How does an antibody hold on to a helical surface where greasy aromatic rings lie among acidic and basic side chains? The rings invite burial, but covering a charge costs energy unless a polar partner replaces the displaced water. That is the problem posed by this site on the bacterial gliding motility protein GldC.

The target sequence is: MSKEAEIKFLIKLDDKGVPGDIYWSASESGMDGYVPCDSLMISVWDRSEKNTMSVDLWTNRMQVGEMNAHFYFSLMKMADTYLRATGNQELSDMIRNFAGEFAKRFEEFASKNG

The starting antibody Fv is: VH: QVQLQQSDAELVKPGASVKISCKASGYTFSVYPMHWAKQKPEQGLEWIGYIVPVFEITKYNEKFKGKATLTADKSSSTAYMQLNSLTSEDSAVYFCKRLPYDHWGQGTTLTVSS VL: DIQMTQSPASLSVSVGETVTITCRASENINKYLAWYQQKQGKSPQLLVYAANFLEDGVPSRFSGSGSGTQYSLKINSLQSEDFGSYYCQHDFNFPWTFGGGTRLEIK

Co-folded model of the target and the binder:
Amino acid sequence: MSKEAEIKFLIKLDDKGVPGDIYWSASESGMDGYVPCDSLMISVWDRSEKNTMSVDLWTNRMQVGEMNAHFYFSLMKMADTYLRATGNQELSDMIRNFAGEFAKRFEEFASKNG
Amino acid sequence: QVQLQQSDAELVKPGASVKISCKASGYTFSVYPMHWAKQKPEQGLEWIGYIVPVFEITKYNEKFKGKATLTADKSSSTAYMQLNSLTSEDSAVYFCKRLPYDHWGQGTTLTVSS
Amino acid sequence: DIQMTQSPASLSVSVGETVTITCRASENINKYLAWYQQKQGKSPQLLVYAANFLEDGVPSRFSGSGSGTQYSLKINSLQSEDFGSYYCQHDFNFPWTFGGGTRLEIK
């Protein structure tokens, strides 16, 4: 019998057409049923088009500071994935260093507005 | 150059608390994760958790929730780990480690003696 | 949590010999595997990352290999400075876990 895994998303829109609630589940996650989240960024490599297709959604509960953290952790995860997939530490470290610079810069913006 | 300097060895009584420090220099402390590990004498290593100072976000190995509390003081570039309700099972060498790259503190020996 | 089973627990060998240490993960870790060396009284030092890439400054007599759940560290032409403890560690997901370690003793 073949082994399968599923990742599912349920998107509920508010009355203005904005994601009001986002839920996800994964068959291999160890969690029962759907879990709420406030942002997702999905990138898929389309086999036929040889290009990346993306779905990026977030709820109106996301604050700028949370979005900054979300992007920081996403960059760090991309670096880890790149290293595993290619073994290229130099390019992986470029991404990690960029995440650090990104965080440094948004910290600077926060101090100017505060 | 990156350096992580940990506080001196501690000898404490069961039931007490201790706070171990890790002072960083040579890089922008706030924007990189600081990890903590435990090594019991003549045994293996365990990861405790990490803190990302710029976000004040922590993540704990479930095994250490309630035992360890991770904090950071950005103004002094110092990470702290507090261990509560000490028992002899907490006697170990504790390390801080920065990511990315392989930078470790020198270790802090904790002895819990009745 | 992913369990890392490392063997042997200890090994006594002569300078110049070839040593192989193995590590098995309880789940596929997709080459998210590191090897560390630790001298007594010192912090661990990274030798190999992503299963088979050497950290800068690590002698070429060290090599890592493996995929899926099975991994190995090989030391060719063992030198006297290679004694100490060796640990594998996965960084596939949190919490990261270590193998039980291998104490390498030089005859």

Every structure and every effect on binding described here is computed, not measured. Antibody residues carry H: or L: for the heavy or light chain, target residues have no prefix, and numbering is sequential along each chain. Each variant is made from, and compared with, the best design so far, the incumbent.

## H:F55I/L:Y32F

H:F55 in CDR-H2 rests against N68, A69, Y72 and F106, while L:Y32 in CDR-L1 hydrogen-bonds to R84 and the D80 backbone. What happens when they become isoleucine and phenylalanine?

Predicted affinity is about the same, and the starting design stays. H:I55 touches Y72, F73 and F106, and L:F32 lies against R84 without either hydrogen bond. New contacts elsewhere, including a bond from H:Y32 to N97, may offset the losses.

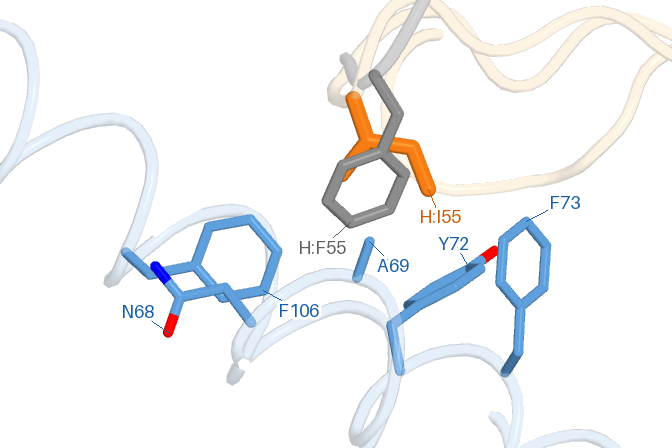
H:F55I beside N68, A69, Y72, F73 and F106, with the old side chain gray, the new one orange and target residues blue. Each close-up shows one of several predicted models, with close polar atoms joined by dashes; the discussion ignores those that don't recur across predictions.

## H:F55R

Can arginine take over from the H:F55 ring among N68, A69, Y72 and F106?

The mutation is expected to hurt and is dropped. The complex cannot be modelled reliably, but burying a charge in this largely nonpolar patch is a likely cost.

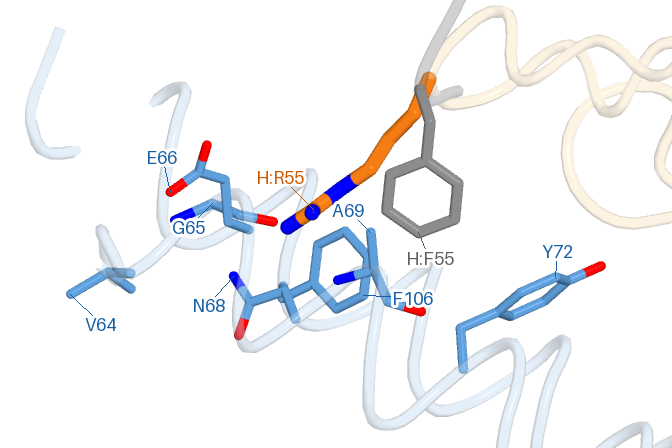
H:F55R overlaid on the incumbent's pose, near N68, A69, Y72 and F106.

## H:T28Y/H:I57F

H:T28 in CDR-H1 only grazes K104, and H:I57 in CDR-H2 leans on F73. What do aromatic rings do at these positions?

Predicted affinity rises, making this variant the incumbent. H:Y28 lies along K104 and hydrogen-bonds to E107, while H:F57 keeps the F73 contact. Tyrosine can cover a lysine's hydrocarbon stem and offer its hydroxyl to a nearby acid, which may explain the gain, although neither mutation is tested alone.

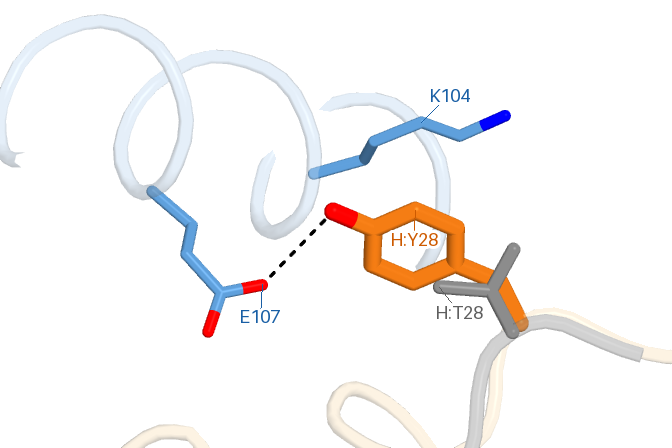
H:T28Y with K104 and E107.

## H:V54E/H:F55Y

In CDR-H2, H:V54 sits against E107 and H:F55 against N68, A69, Y72 and F106. What if the first becomes an acid and the second gains a hydroxyl?

The variant scores far below the incumbent and yields no dependable structure. Glutamate may repel E107, and the hydroxyl may be awkward to bury, but their shares cannot be separated.

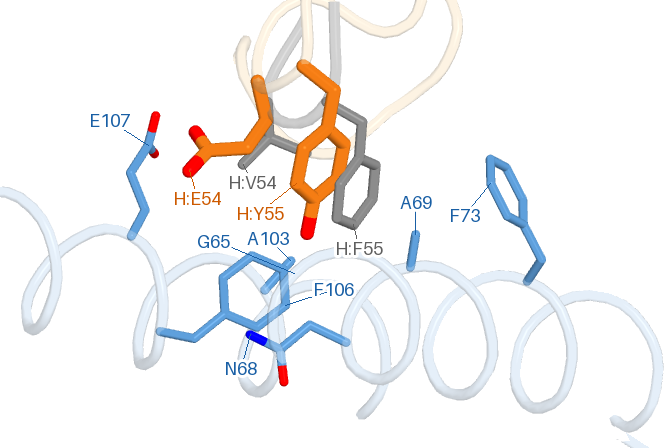
H:V54E/H:F55Y overlaid on the incumbent's pose, near N68, A69, F106 and E107.

## H:Y101W

In the incumbent's CDR-H3, H:Y101 touches D93 and hydrogen-bonds to it. How does tryptophan compare?

It is expected to give a much stronger binder, and the mutation is carried forward. H:W101 still bonds to D93 and also lies against R96. The indole probably serves both needs, with an NH for the carboxylate and a broad face for the arginine.

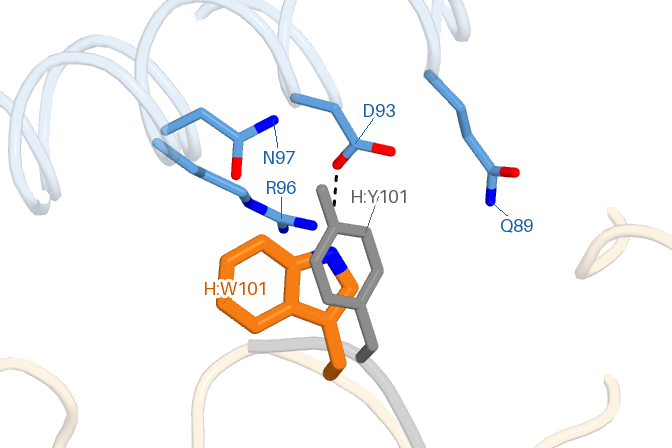
H:Y101W with Q89, D93, R96 and N97.

## H:P33W/L:F53Q

H:P33 in CDR-H1 hardly reaches Y72, while L:F53 in CDR-L2 covers T86 and G87. What follows from putting tryptophan at the first and glutamine at the second?

Predicted affinity falls, so neither is kept. H:W33 bonds to Y72 and presses on Y72 and F73, whereas L:Q53 retains only G87. Losing the light-chain ring or the proline's restraint on its loop may outweigh the added contacts.

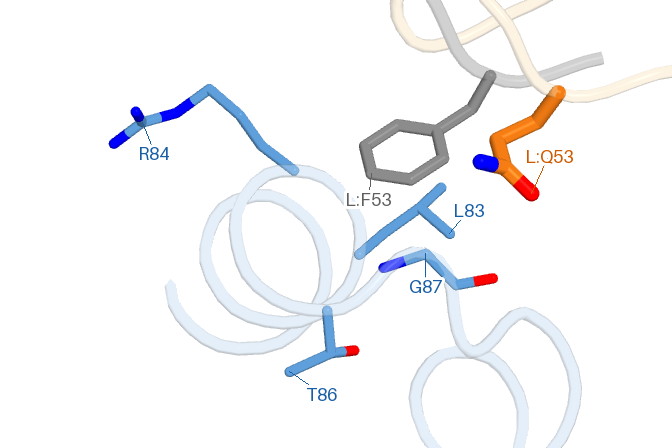
L:F53Q with L83, R84, T86 and G87.

## H:S30P/L:Y32A

H:S30 in CDR-H1 hydrogen-bonds to E107, and L:Y32 both bonds to and rests on R84. How do proline and alanine fare in their places?

The pair is expected to hurt badly, and the incumbent stands. Each new residue only brushes its former partner, and H:Y32 loses M76 and G100. Weakening contacts on both chains is a plausible cause, and proline may also distort CDR-H1.

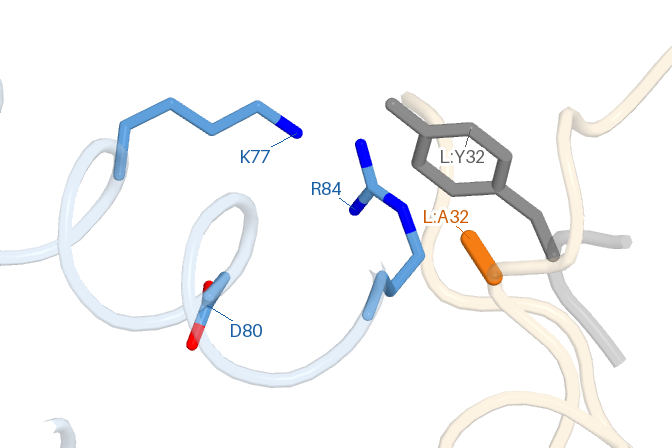
L:Y32A with K77, D80 and R84.

## H:V52L/H:F57I

H:V52 and H:F57 both meet F73 from CDR-H2. What if the valine grows to leucine while the phenylalanine returns to isoleucine?

This variant scores above the incumbent and replaces it, with H:Y28 and H:W101 retained. H:L52 spans Y72 and F73, and H:I57 still meets F73. Elsewhere H:V54 gains A103, H:P100 gains M76 and H:W101 gains N97. Leucine's reach may seat the heavy chain more snugly, though its effect is not isolated. A ring at H:57 appears dispensable in this setting.

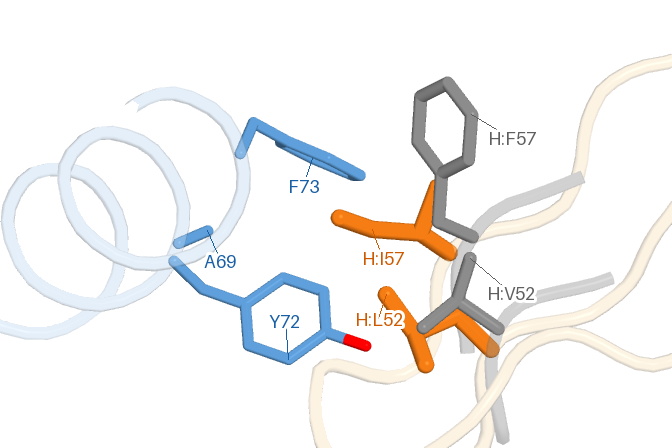
H:V52L/H:F57I with A69, Y72 and F73.

## H:F55N/L:Y32F

H:F55 now touches N68, A69, Y72, A103 and F106, while L:Y32 bonds to K77 and lies on R84. Can asparagine and phenylalanine fill these roles?

Predicted affinity falls sharply, and the variant, which has no trustworthy pose, is discarded. L:Y32F was tolerated alongside H:F55I in the starting design, so suspicion falls on asparagine, probably too small and polar for this patch.

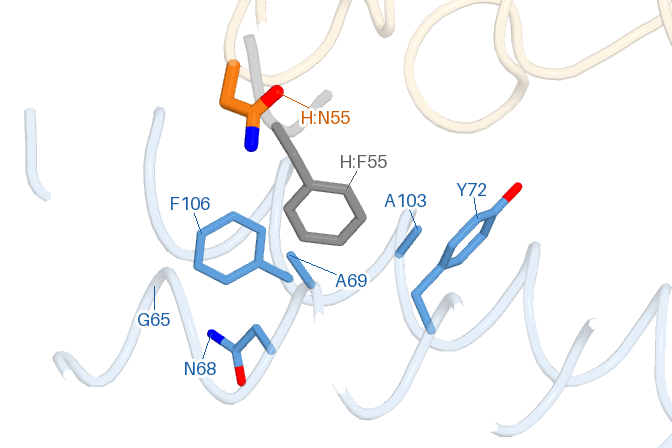
H:F55N overlaid on the incumbent's pose, near N68, A69, Y72, A103 and F106.

## H:S30A/L:F53Y

H:S30 bonds to E107, and L:F53 rests on G87. What comes of removing a hydroxyl from the first and adding one to the second?

The result is expected to be a weaker binder and is not kept. H:A30 has no lasting contact, while L:Y53 stays on G87 and bonds to the backbones of R84 and G87. Those new bonds may not repay the loss of serine's bond to a charged partner.

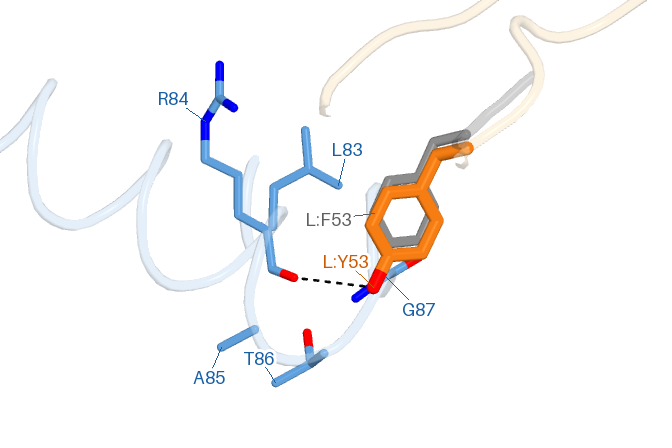
L:F53Y with the target stretch from L83 to G87.

## H:Y28D/H:V31E

H:Y28 engages K104 and E107. Nearby, H:V31 fits against G100, A103 and K104, and its backbone bonds to Y72. How does this surface receive two acids?

The variant scores far below the incumbent, and its placement is uncertain. K104 might seem to invite negative charge, but E107 and E108 lie close by. Repulsion and lost nonpolar contact are both likely contributors.

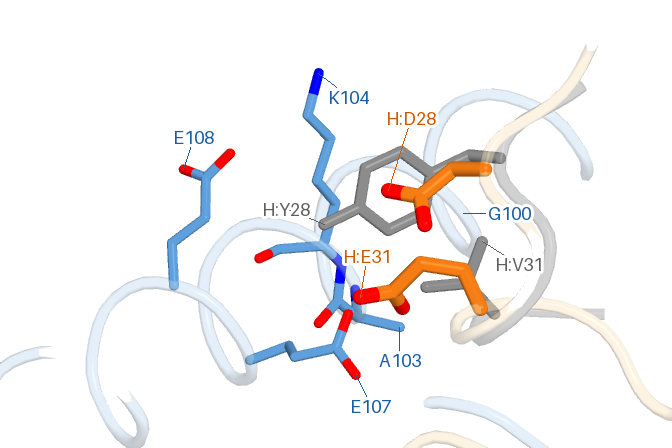
H:Y28D/H:V31E overlaid on the incumbent's pose, near G100, A103, K104, E107 and E108.

## H:V31S/H:W101Y

H:V31 covers G100, A103 and K104, while H:W101 reaches D93, R96 and N97. What happens with serine at the first and the original tyrosine at the second?

Predicted affinity falls, leaving the incumbent in place. H:S31 adds bonds to the G100 and K104 backbones but nestles only against G100. H:Y101 touches D93 without a hydrogen bond, and H:P100 loses M76. Undoing the tryptophan gain could explain the drop, so serine's own effect remains unclear.

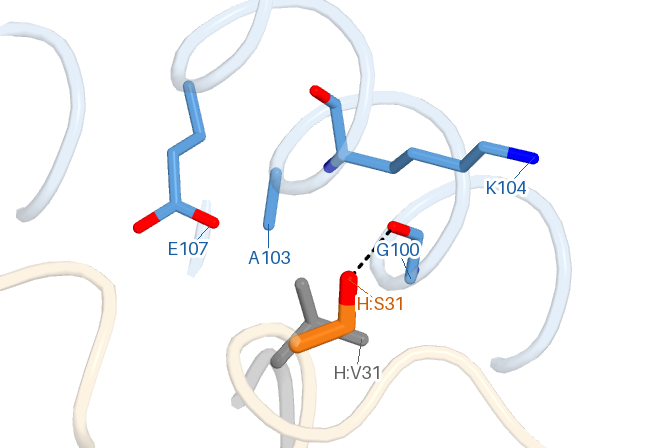
H:V31S with G100, A103, K104 and E107.

## H:Y28Q/H:F55L

H:Y28 holds K104 and E107, and H:F55 occupies the patch around A69, Y72 and F106. Can glutamine and leucine stand in for these rings?

Together they are expected to hurt greatly, and both are dropped. H:Q28 merely skims K104, and H:L55 keeps only A69 and F106. The bonds from H:S30 to E107 and L:Y49 to Q89 also vanish, as does the contact of H:Y32 with M76. This suggests that the whole interface loosens.

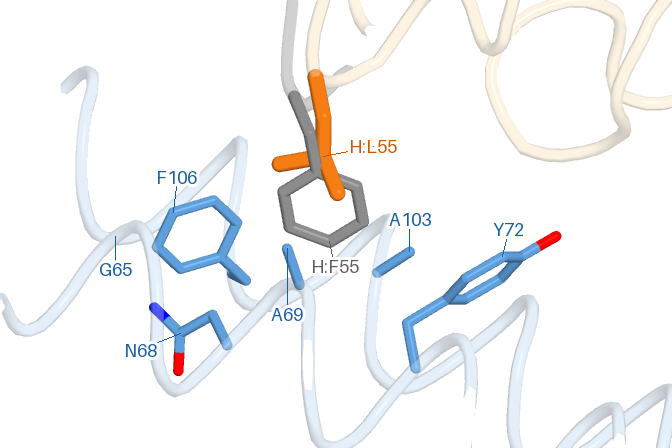
H:F55L with N68, A69, Y72, A103 and F106.

## H:S30G/L:F53I

With H:S30 bonded to E107 and L:F53 lying on G87, what do glycine and isoleucine offer instead?

The variant scores below the incumbent and is set aside. H:G30 makes no stable contact, L:I53 shifts to L83, and H:Y32 gains a bond to the R96 backbone. The missing E107 bond is again a plausible cost, though every mutation of H:S30 comes paired with another.

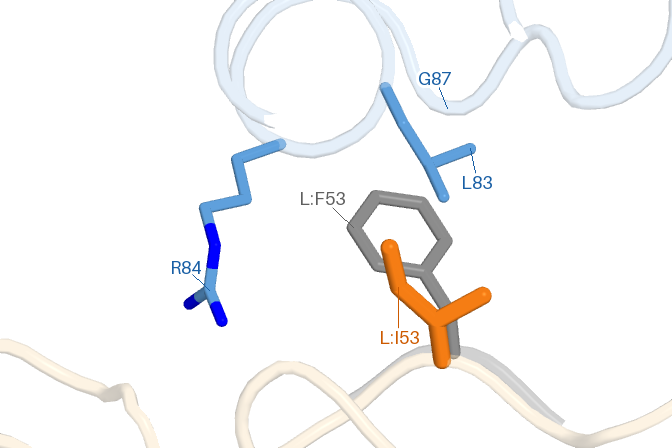
L:F53I with L83, R84 and G87.

## H:V54F

H:V54 now sits against A103, F106 and E107. What does a larger hydrophobic side chain, phenylalanine, do here?

The variant is expected to be a much weaker binder, and no convincing complex emerges. Valine probably fills the available space already, so a ring would crowd the helix.

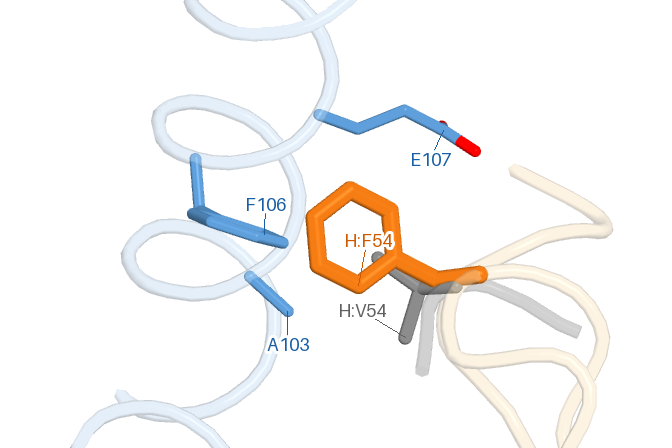
H:V54F overlaid on the incumbent's pose, near A103, F106 and E107.

## What GldC asks of a binder

The best design carries H:T28Y/H:V52L/H:Y101W. Its predicted affinity is far above that of the start, and its interface is modelled with confidence.

Its sequence is: VH: QVQLQQSDAELVKPGASVKISCKASGYYFSVYPMHWAKQKPEQGLEWIGYILPVFEITKYNEKFKGKATLTADKSSSTAYMQLNSLTSEDSAVYFCKRLPWDHWGQGTTLTVSS VL: DIQMTQSPASLSVSVGETVTITCRASENINKYLAWYQQKQGKSPQLLVYAANFLEDGVPSRFSGSGSGTQYSLKINSLQSEDFGSYYCQHDFNFPWTFGGGTRLEIK

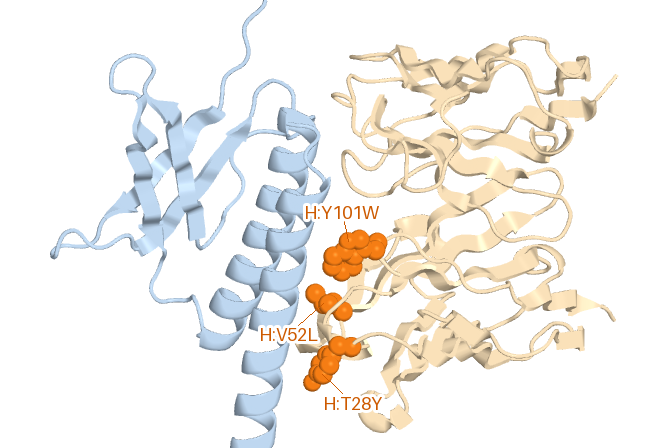
The final complex, with GldC pale blue, the antibody pale orange and the H:T28Y/H:V52L/H:Y101W side chains as orange spheres.

The predictions favor meeting this site's charges with side chains that combine packing and hydrogen bonding. Tryptophan at H:101, against D93 and R96, has the clearest support. Tyrosine at H:28 plays a similar part at K104 and E107, though its evidence comes from paired mutations. E107 also takes a hydrogen bond from H:S30 and a salt bridge from the framework residue H:K74.

Around Y72, F73, A103 and F106, the models prefer nonpolar side chains of fitting size: valine at H:31 and H:54, leucine at H:52, isoleucine at H:57 and phenylalanine at H:55, where isoleucine is tolerated in one pairing. On the light chain, they favor keeping rings at L:32 against R84 and L:53 against G87.

They argue against charged or small polar residues at H:55, a bulky ring at H:54, acids near E107, and giving up the H:S30 hydroxyl. Extra hydrogen bonds alone do not assure higher predicted affinity.